The binder covers a surface of the molybdopterin synthase sulfur carrier subunit, from Bacteria candidate phyla, where a short helix lies beside strand residues and a nonpolar loop. It is a minibinder of 84 residues. All structures and outcomes here are computed from modelled interfaces, not measured.

Target sequence: MNVNVYIPTPFRRATNNKDVVSLDAPDVRGLLDGLEARFEGLRGLVRNEQGEVHHHVNIYVNSEAIESLAGLATSLKDGDEVSIIPALAGGGPALAGGGTPSTRN

Starting binder: MRLPYRVLAEYENPDGEVVASVLVGRDGQVGTFVNGFPVLPSVNVRELSRRERRRLRRRLYRLLRRNGVSRRAARRMARAAFPV

Here is the predicted structure of the unmutated complex.
Amino acid sequence: MNVNVYIPTPFRRATNNKDVVSLDAPDVRGLLDGLEARFEGLRGLVRNEQGEVHHHVNIYVNSEAIESLAGLATSLKDGDEVSIIPALAGGGPALAGGGTPSTRN
Amino acid sequence: MRLPYRVLAEYENPDGEVVASVLVGRDGQVGTFVNGFPVLPSVNVRELSRRERRRLRRRLYRLLRRNGVSRRAARRMARAAFPV
Repeated sequence: MNVNVYIPTPFRRATNNKDVVSLDAPDVRGLLDGLEARFEGLRGLVRNEQGEVHHHVNIYVNSEAIESLAGLATSLKDGDEVSIIPALAGGGPALAGGGTPSTRN
Repeated sequence: MRLPYRVLAEYENPDGEVVASVLVGRDGQVGTFVNGFPVLPSVNVRELSRRERRRLRRRLYRLLRRNGVSRRAARRMARAAFPV
């Protein structure tokens, strides 16, 4: 299934500054696998080492969060729009992603 | 476009790659990202005192400088994230 994927600003270094990428995938997991295969720099940005989507990342299919669907197993069809969006609610537990840890709050 | 955020500032390295960005969500939450990862907790700047905003501004400036953002760009981004 051919779908368009929106790449959020913080990830665009990994996609050569593309904000939309088109891929063929049967489901969201296959889409993320295909994205990481095409753009090696995306590895680790969307999903952690266990293959789970980071808490600071939300994924939507046609404006519905995948948590309201079948998660990574959510099926895709031609013309589906997938959005990868930063979650801006609440502070992260620690800036473990290579940033300086916060000691305040 | 119906994005749930706006870009307040971004920095491209000399190779043209966006390596740092400051986003604001619909409710005023500010997120700061370097190399795709959040580097400070997301925070609504309207819930901060002026003193807290100055402290976070200085902290963000130093983080950006450590990550190769130029002095001028790091100052601009930190001020955009945490206005006083």

The target's helix presents T9, P10 and R13, its strands Y6, I85 and P86, and its loops L45, H56 and L88. Each mutant is compared with the parent sequence, meaning the best design so far.

## Mutant 1: F33→Y

In the F33→Y mutant, the binder's predicted hold on the target is stronger. On the binder's third strand, F33 lies against target P10, P86 and L88, whereas tyrosine keeps only P10. Binder M1 gains target S83 and L95, while binder Q29 and S42 leave target L88. The added hydroxyl has no evident partner, so the contacts do not readily explain the gain. Y33 is carried forward.

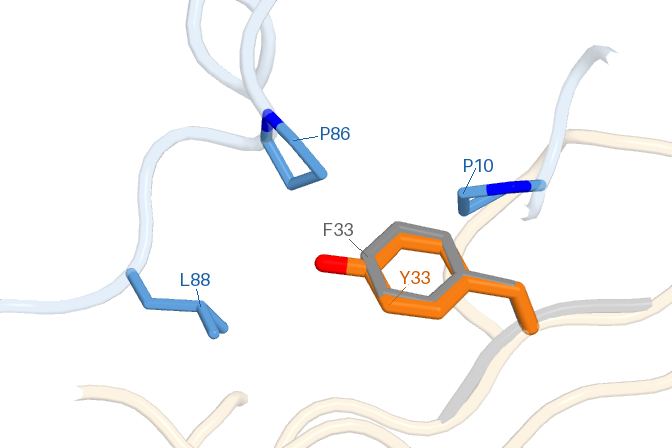
F33→Y near target P10, P86 and L88, with the old binder overlaid on the new pose (old side chain gray, new orange, target residues blue). In every panel, a dashed line is a polar contact in that particular model; the text goes by what most predictions agree on, which may be fewer bonds.

## Mutant 2: L3→P, Y5→L, G36→P

Together, L3→P, Y5→L and G36→P are predicted to be highly detrimental to binding. No reliable pose emerges. In the parent, binder L3 rests on target Y6, and binder Y5 hydrogen-bonds to target Y6 and T9. Leucine cannot make those side-chain bonds, and the prolines may strain two loops, but the effects cannot be separated.

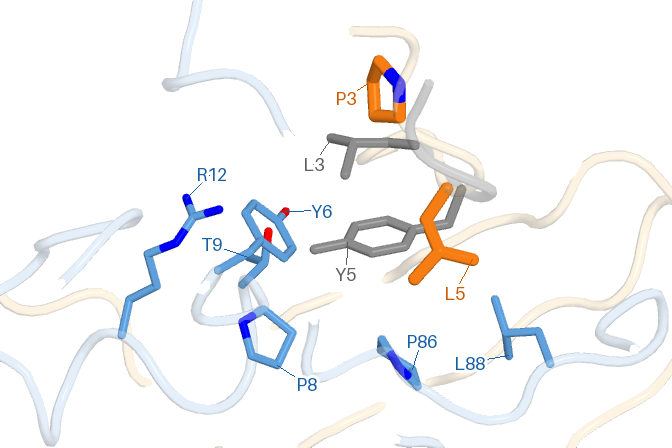
Y5→L and L3→P overlaid on the earlier pose, near target Y6, T9 and P86.

## Mutant 3: E10→I, E17→V, L23→H

Predicted affinity after E10→I, E17→V and L23→H stands far below the parent's, and the binder has no convincing placement. Binder E10 only grazes the target, but E17 forms a salt bridge with target R13, and L23 covers target T9, P10 and P86. Removing that charge or putting histidine on a nonpolar patch could each be costly.

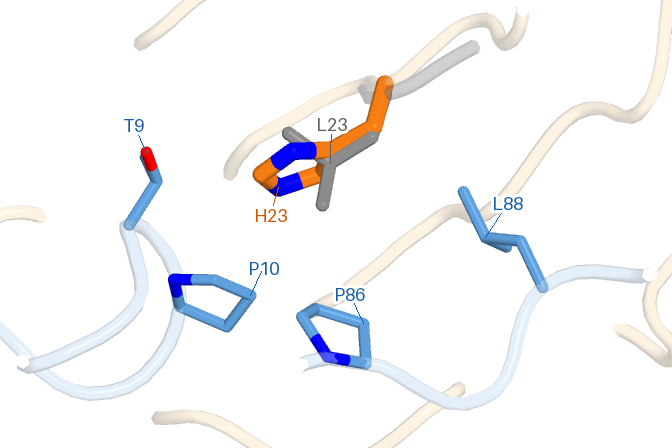
L23→H overlaid on the earlier pose, near target T9, P10 and P86.

## Mutant 4: F37→R

With F37→R, modelled binding weakens. In a binder loop, F37 sits against target L45. Arginine keeps that contact and adds a hydrogen bond to the backbone of target G44, while binder Q29 regains target L88 and binder M1 loses target L95. The new bond evidently brings no net benefit, and F37 stays.

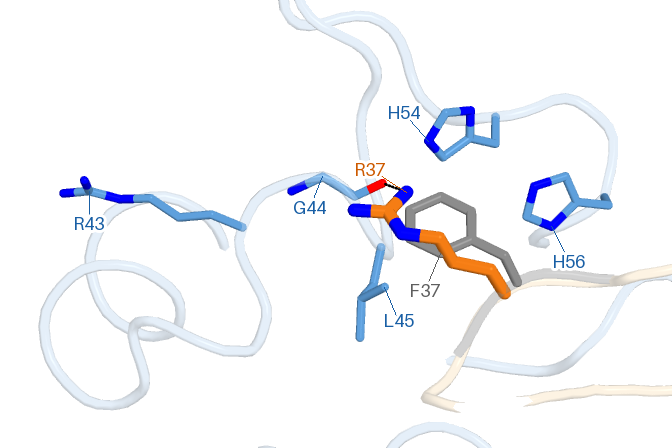
F37→R beside target G44, L45 and H56.

## Mutant 5: Y5→F, F37→Y

With Y5→F and F37→Y applied, binding is expected to be reduced. The pose shifts, and binder Y37 reaches the backbone of target G44 while staying on L45. On the first strand, binder F5 still meets target P86 but loses the hydrogen bonds to target Y6 and T9. That loss is a plausible cause, though this pair cannot isolate it.

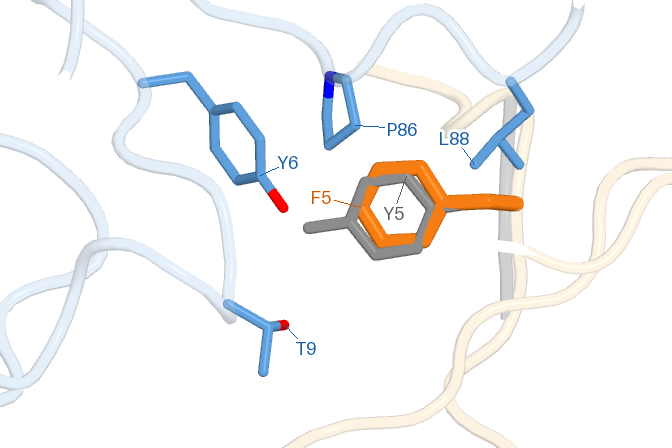
Y5→F near target Y6, T9 and P86, with the old binder overlaid on the new pose.

## Mutant 6: G16→N, E47→R

Once the binder acquires G16→N and E47→R, the complex is predicted to be more stable. Neither new loop residue touches the target consistently, and binder G16's backbone bond to target N17 disappears. Elsewhere, binder E17 gains a backbone hydrogen bond to target R13, and binder Q29 and Y33 settle on target L88. The benefit appears indirect, and both substitutions join the parent sequence.

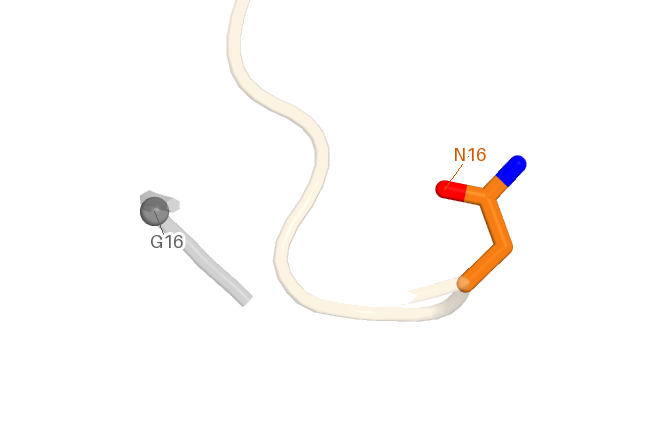
G16→N, with the old binder overlaid on the new pose and no target residue near enough to draw.

## Mutant 7: F37→R

In the F37→R mutant of this new parent, the computed hold on the target is about the same. Arginine again lies against target L45, now without the bond to G44. The salt bridge to target R13 passes from binder E17 to binder E12. Arginine's long aliphatic stem may partly stand in for the ring, but it improves neither parent, and F37 remains.

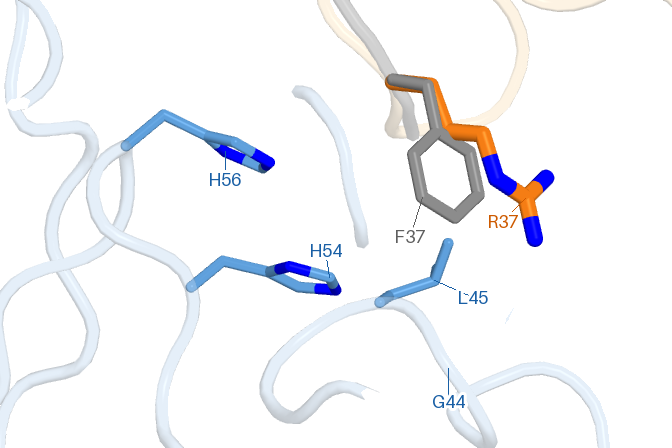
F37→R near target G44, L45 and H54.

## Mutant 8: V24→F, P38→K

Applied to this binder, V24→F and P38→K are predicted to harm binding severely, leaving no dependable pose. Binder V24, on the second strand, only brushes target L88, while binder P38 rests on target H56. A bulky ring could crowd the binder's sheet, and lysine gives up proline's rigidity. Either might be responsible.

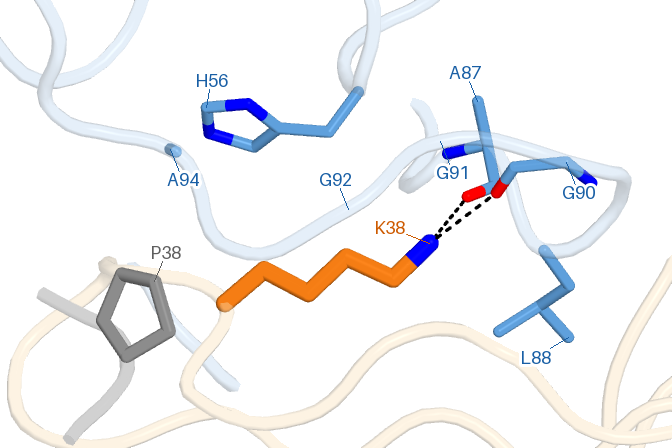
P38→K near target H56, A87 and L88.

## Mutant 9: Y5→F

Computed affinity after Y5→F alone falls far below that of the parent sequence. Phenylalanine lies on target I85 and P86, but the hydrogen bonds to target Y6 and T9 vanish, and binder L23 also loses target T9. Since only a hydroxyl has been removed, that group probably anchors the binder against the start of the target's helix.

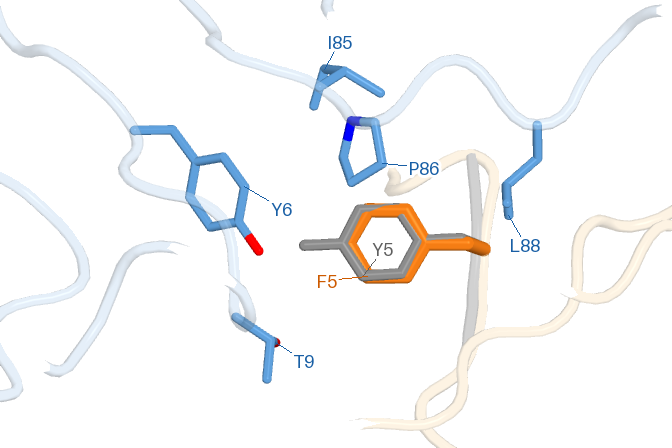
Y5→F near target Y6, T9, I85 and P86, with the old binder overlaid on the new pose.

## Mutant 10: P38→H

With P38→H, predicted binding weakens sharply. Histidine still touches target H56, but binder L23 loses target T9 and binder Y33 loses target L88. These more distant losses suggest that proline shapes its loop in a way that helps seat the neighboring strands.

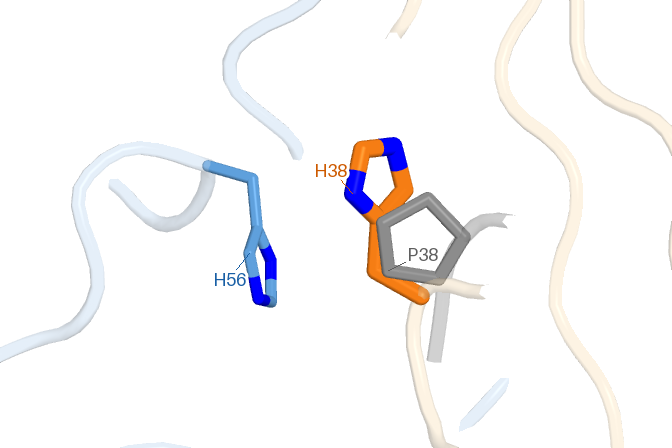
P38→H beside target H56.

## Mutant 11: V30→F

With V30→F applied, modelled binding is greatly reduced. Both residues make only glancing contact with target L88, so the interface contacts offer no explanation. Valine suits a strand, and the larger ring may disturb the binder's own packing.

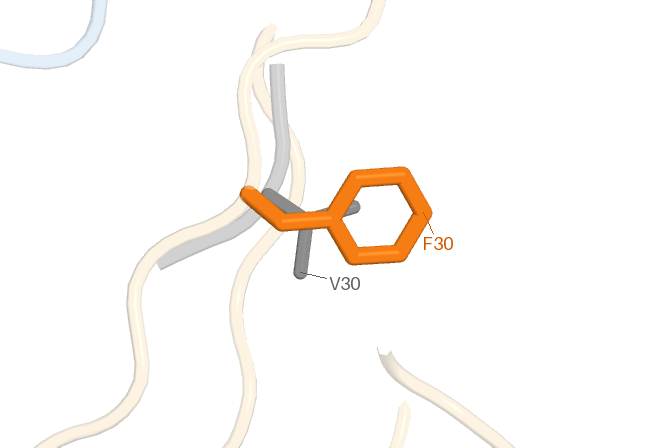
V30→F, with no target residue near enough to draw.

## Mutant 12: M1→Y, P4→I, Y33→W

If the binder takes on M1→Y, P4→I and Y33→W, the complex is expected to be less stable. Binder W33 spreads over target P10, F11, H56 and P86, leaving L88, and binder I4 keeps proline's contact with target I85. However, binder positions 1 and 3 both lose target Y6, and binder L23 loses target T9. The broader footprint at position 33 does not make this combination pay.

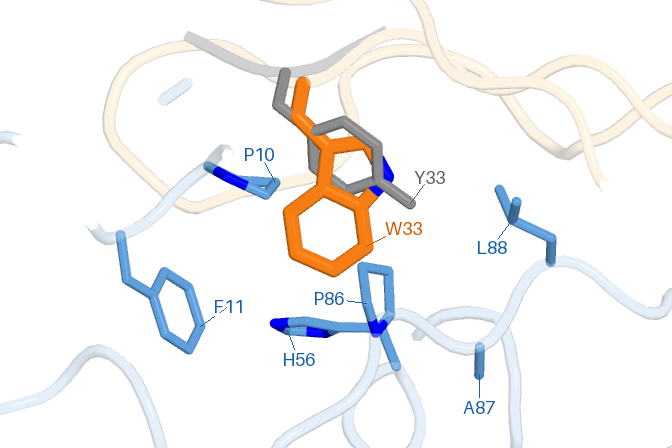
Y33→W among target P10, F11, H56 and P86.

## Mutant 13: P38→V

In the P38→V mutant, the predicted hold on the target is much weaker. Valine keeps target H56, yet binder Y5 loses a hydrogen bond to target T9, binder L23 leaves T9, and binder E17 loses its backbone bond to target R13. New contacts with target L95 and N17 do not compensate. Even a small nonpolar replacement fares poorly, again pointing to proline's backbone constraint.

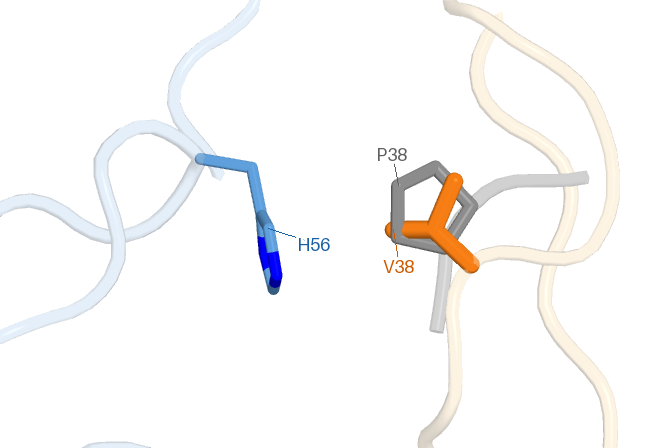
P38→V beside target H56.

## Mutant 14: D27→E, Q29→D, S42→P

As a set, D27→E, Q29→D and S42→P are predicted to benefit binding. Binder position 27 has no lasting target contact before or after, and position 29 moves from target L88 to A89. Binder P42 stays against target L88, without serine's hydrogen bond to its backbone. The salt bridge from binder E17 to target R13 also goes, as does binder Y33's contact with target L88. Proline may stiffen its loop, but no single substitution can be credited. All three are kept.

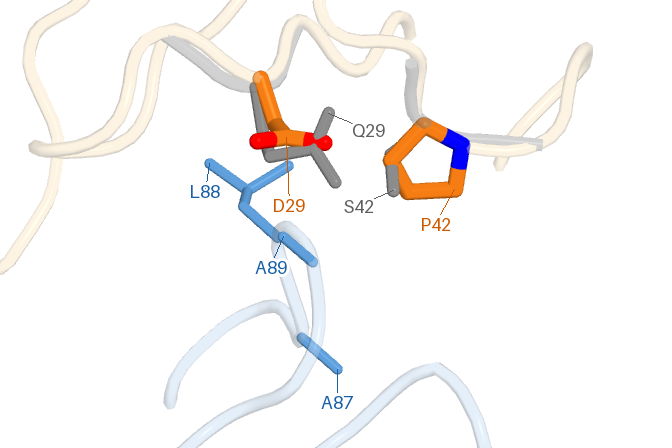
S42→P and Q29→D near target A87, L88 and A89.

## Mutant 15: D29→N, V30→E

Modelled affinity after D29→N and V30→E stands far below the parent's. Binder N29 trades target A89 for L88, hydrogen-bonding to its backbone, while binder N35 loses its bond to target R13. Binder E30, like valine, hardly reaches the target. Given the V30→F result, a structural need for valine is plausible, though D29→N may contribute.

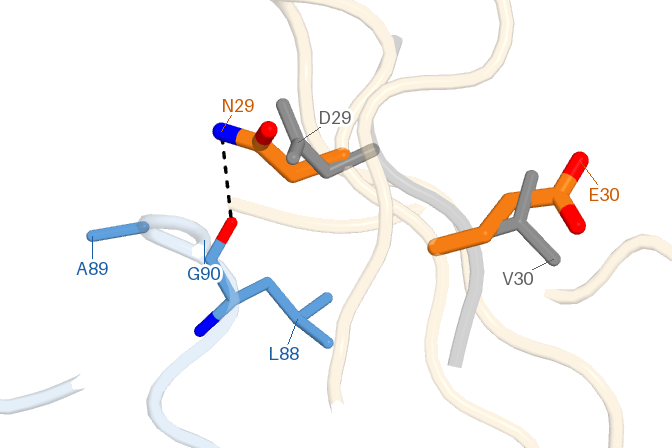
D29→N and V30→E near target L88, A89 and G90.

## Mutant 16: R26→Q

With R26→Q, predicted binding holds roughly steady. Neither side chain at this binder loop position engages the target consistently, so the positive charge seems dispensable. The parent keeps R26.

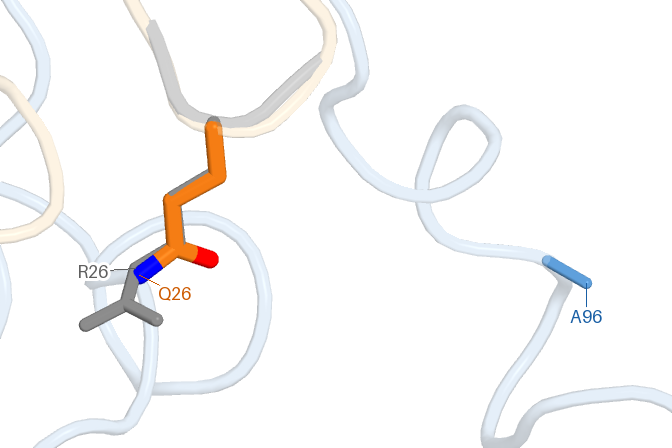
R26→Q with target A96.

## Mutant 17: P4→V, Y5→R, F37→E

With P4→V, Y5→R and F37→E applied, binding is expected to be drastically reduced, and no credible pose is found. The substitutions alter the contact with target I85, remove the tyrosine bonded to target Y6 and T9, and replace the ring on target L45 with an acid. Losing binder Y5 could suffice, judging from Y5→F, but the other two are not tested alone.

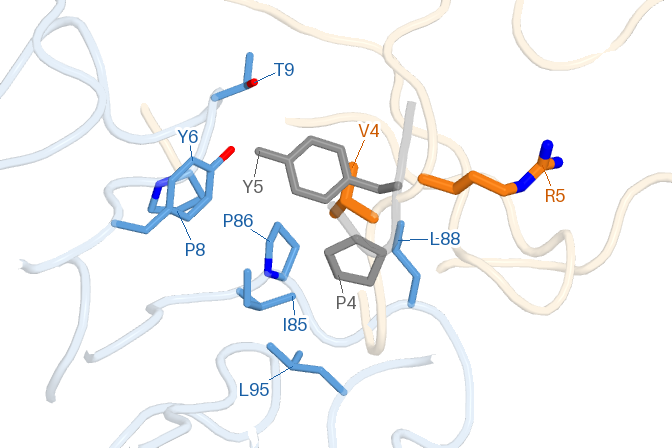
Y5→R and P4→V overlaid on the earlier pose, near target Y6, T9, I85 and P86.

## What this target wants

The best design is mutant 14, which carries G16→N, D27→E, Q29→D, F33→Y, S42→P and E47→R. It has a confidently modelled interface and is predicted to bind far better than the starting binder.

Final binder: MRLPYRVLAEYENPDNEVVASVLVGREGDVGTYVNGFPVLPPVNVRRLSRRERRRLRRRLYRLLRRNGVSRRAARRMARAAFPV

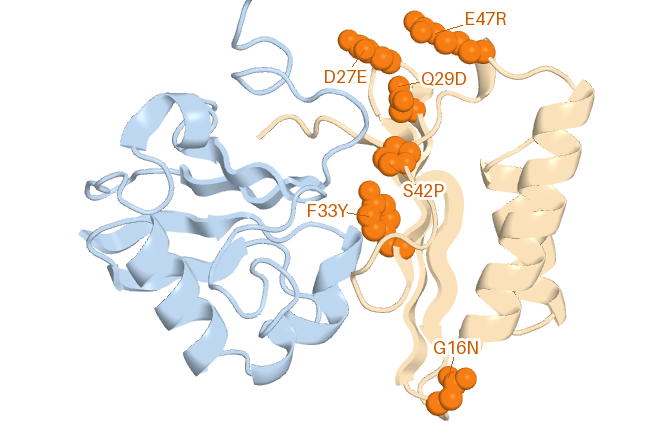
The final complex, with the target pale blue, the binder pale orange and the side chains that differ from the start as orange spheres.

The predictions favor tyrosine at binder position 5, hydrogen-bonded to target Y6 and T9, with L23 and Y33 covering target P10 and P86. Tyrosine outperforms phenylalanine at position 33. Around this center, nonpolar binder residues meet matching surfaces: M1 and L3 on target Y6, P4 on I85, F37 on L45, P38 on H56 and P42 on L88. Target R13 takes hydrogen bonds from binder N35 and the backbone of binder E17, and the best design does without a salt bridge there.

The predictions argue against removing the hydroxyl of binder Y5, replacing binder P38, or putting a bulky or charged residue in place of binder V30. Extra hydrogen bonds from binder position 37 bring no computed gain in the mutants that make them, while position 26 tolerates glutamine.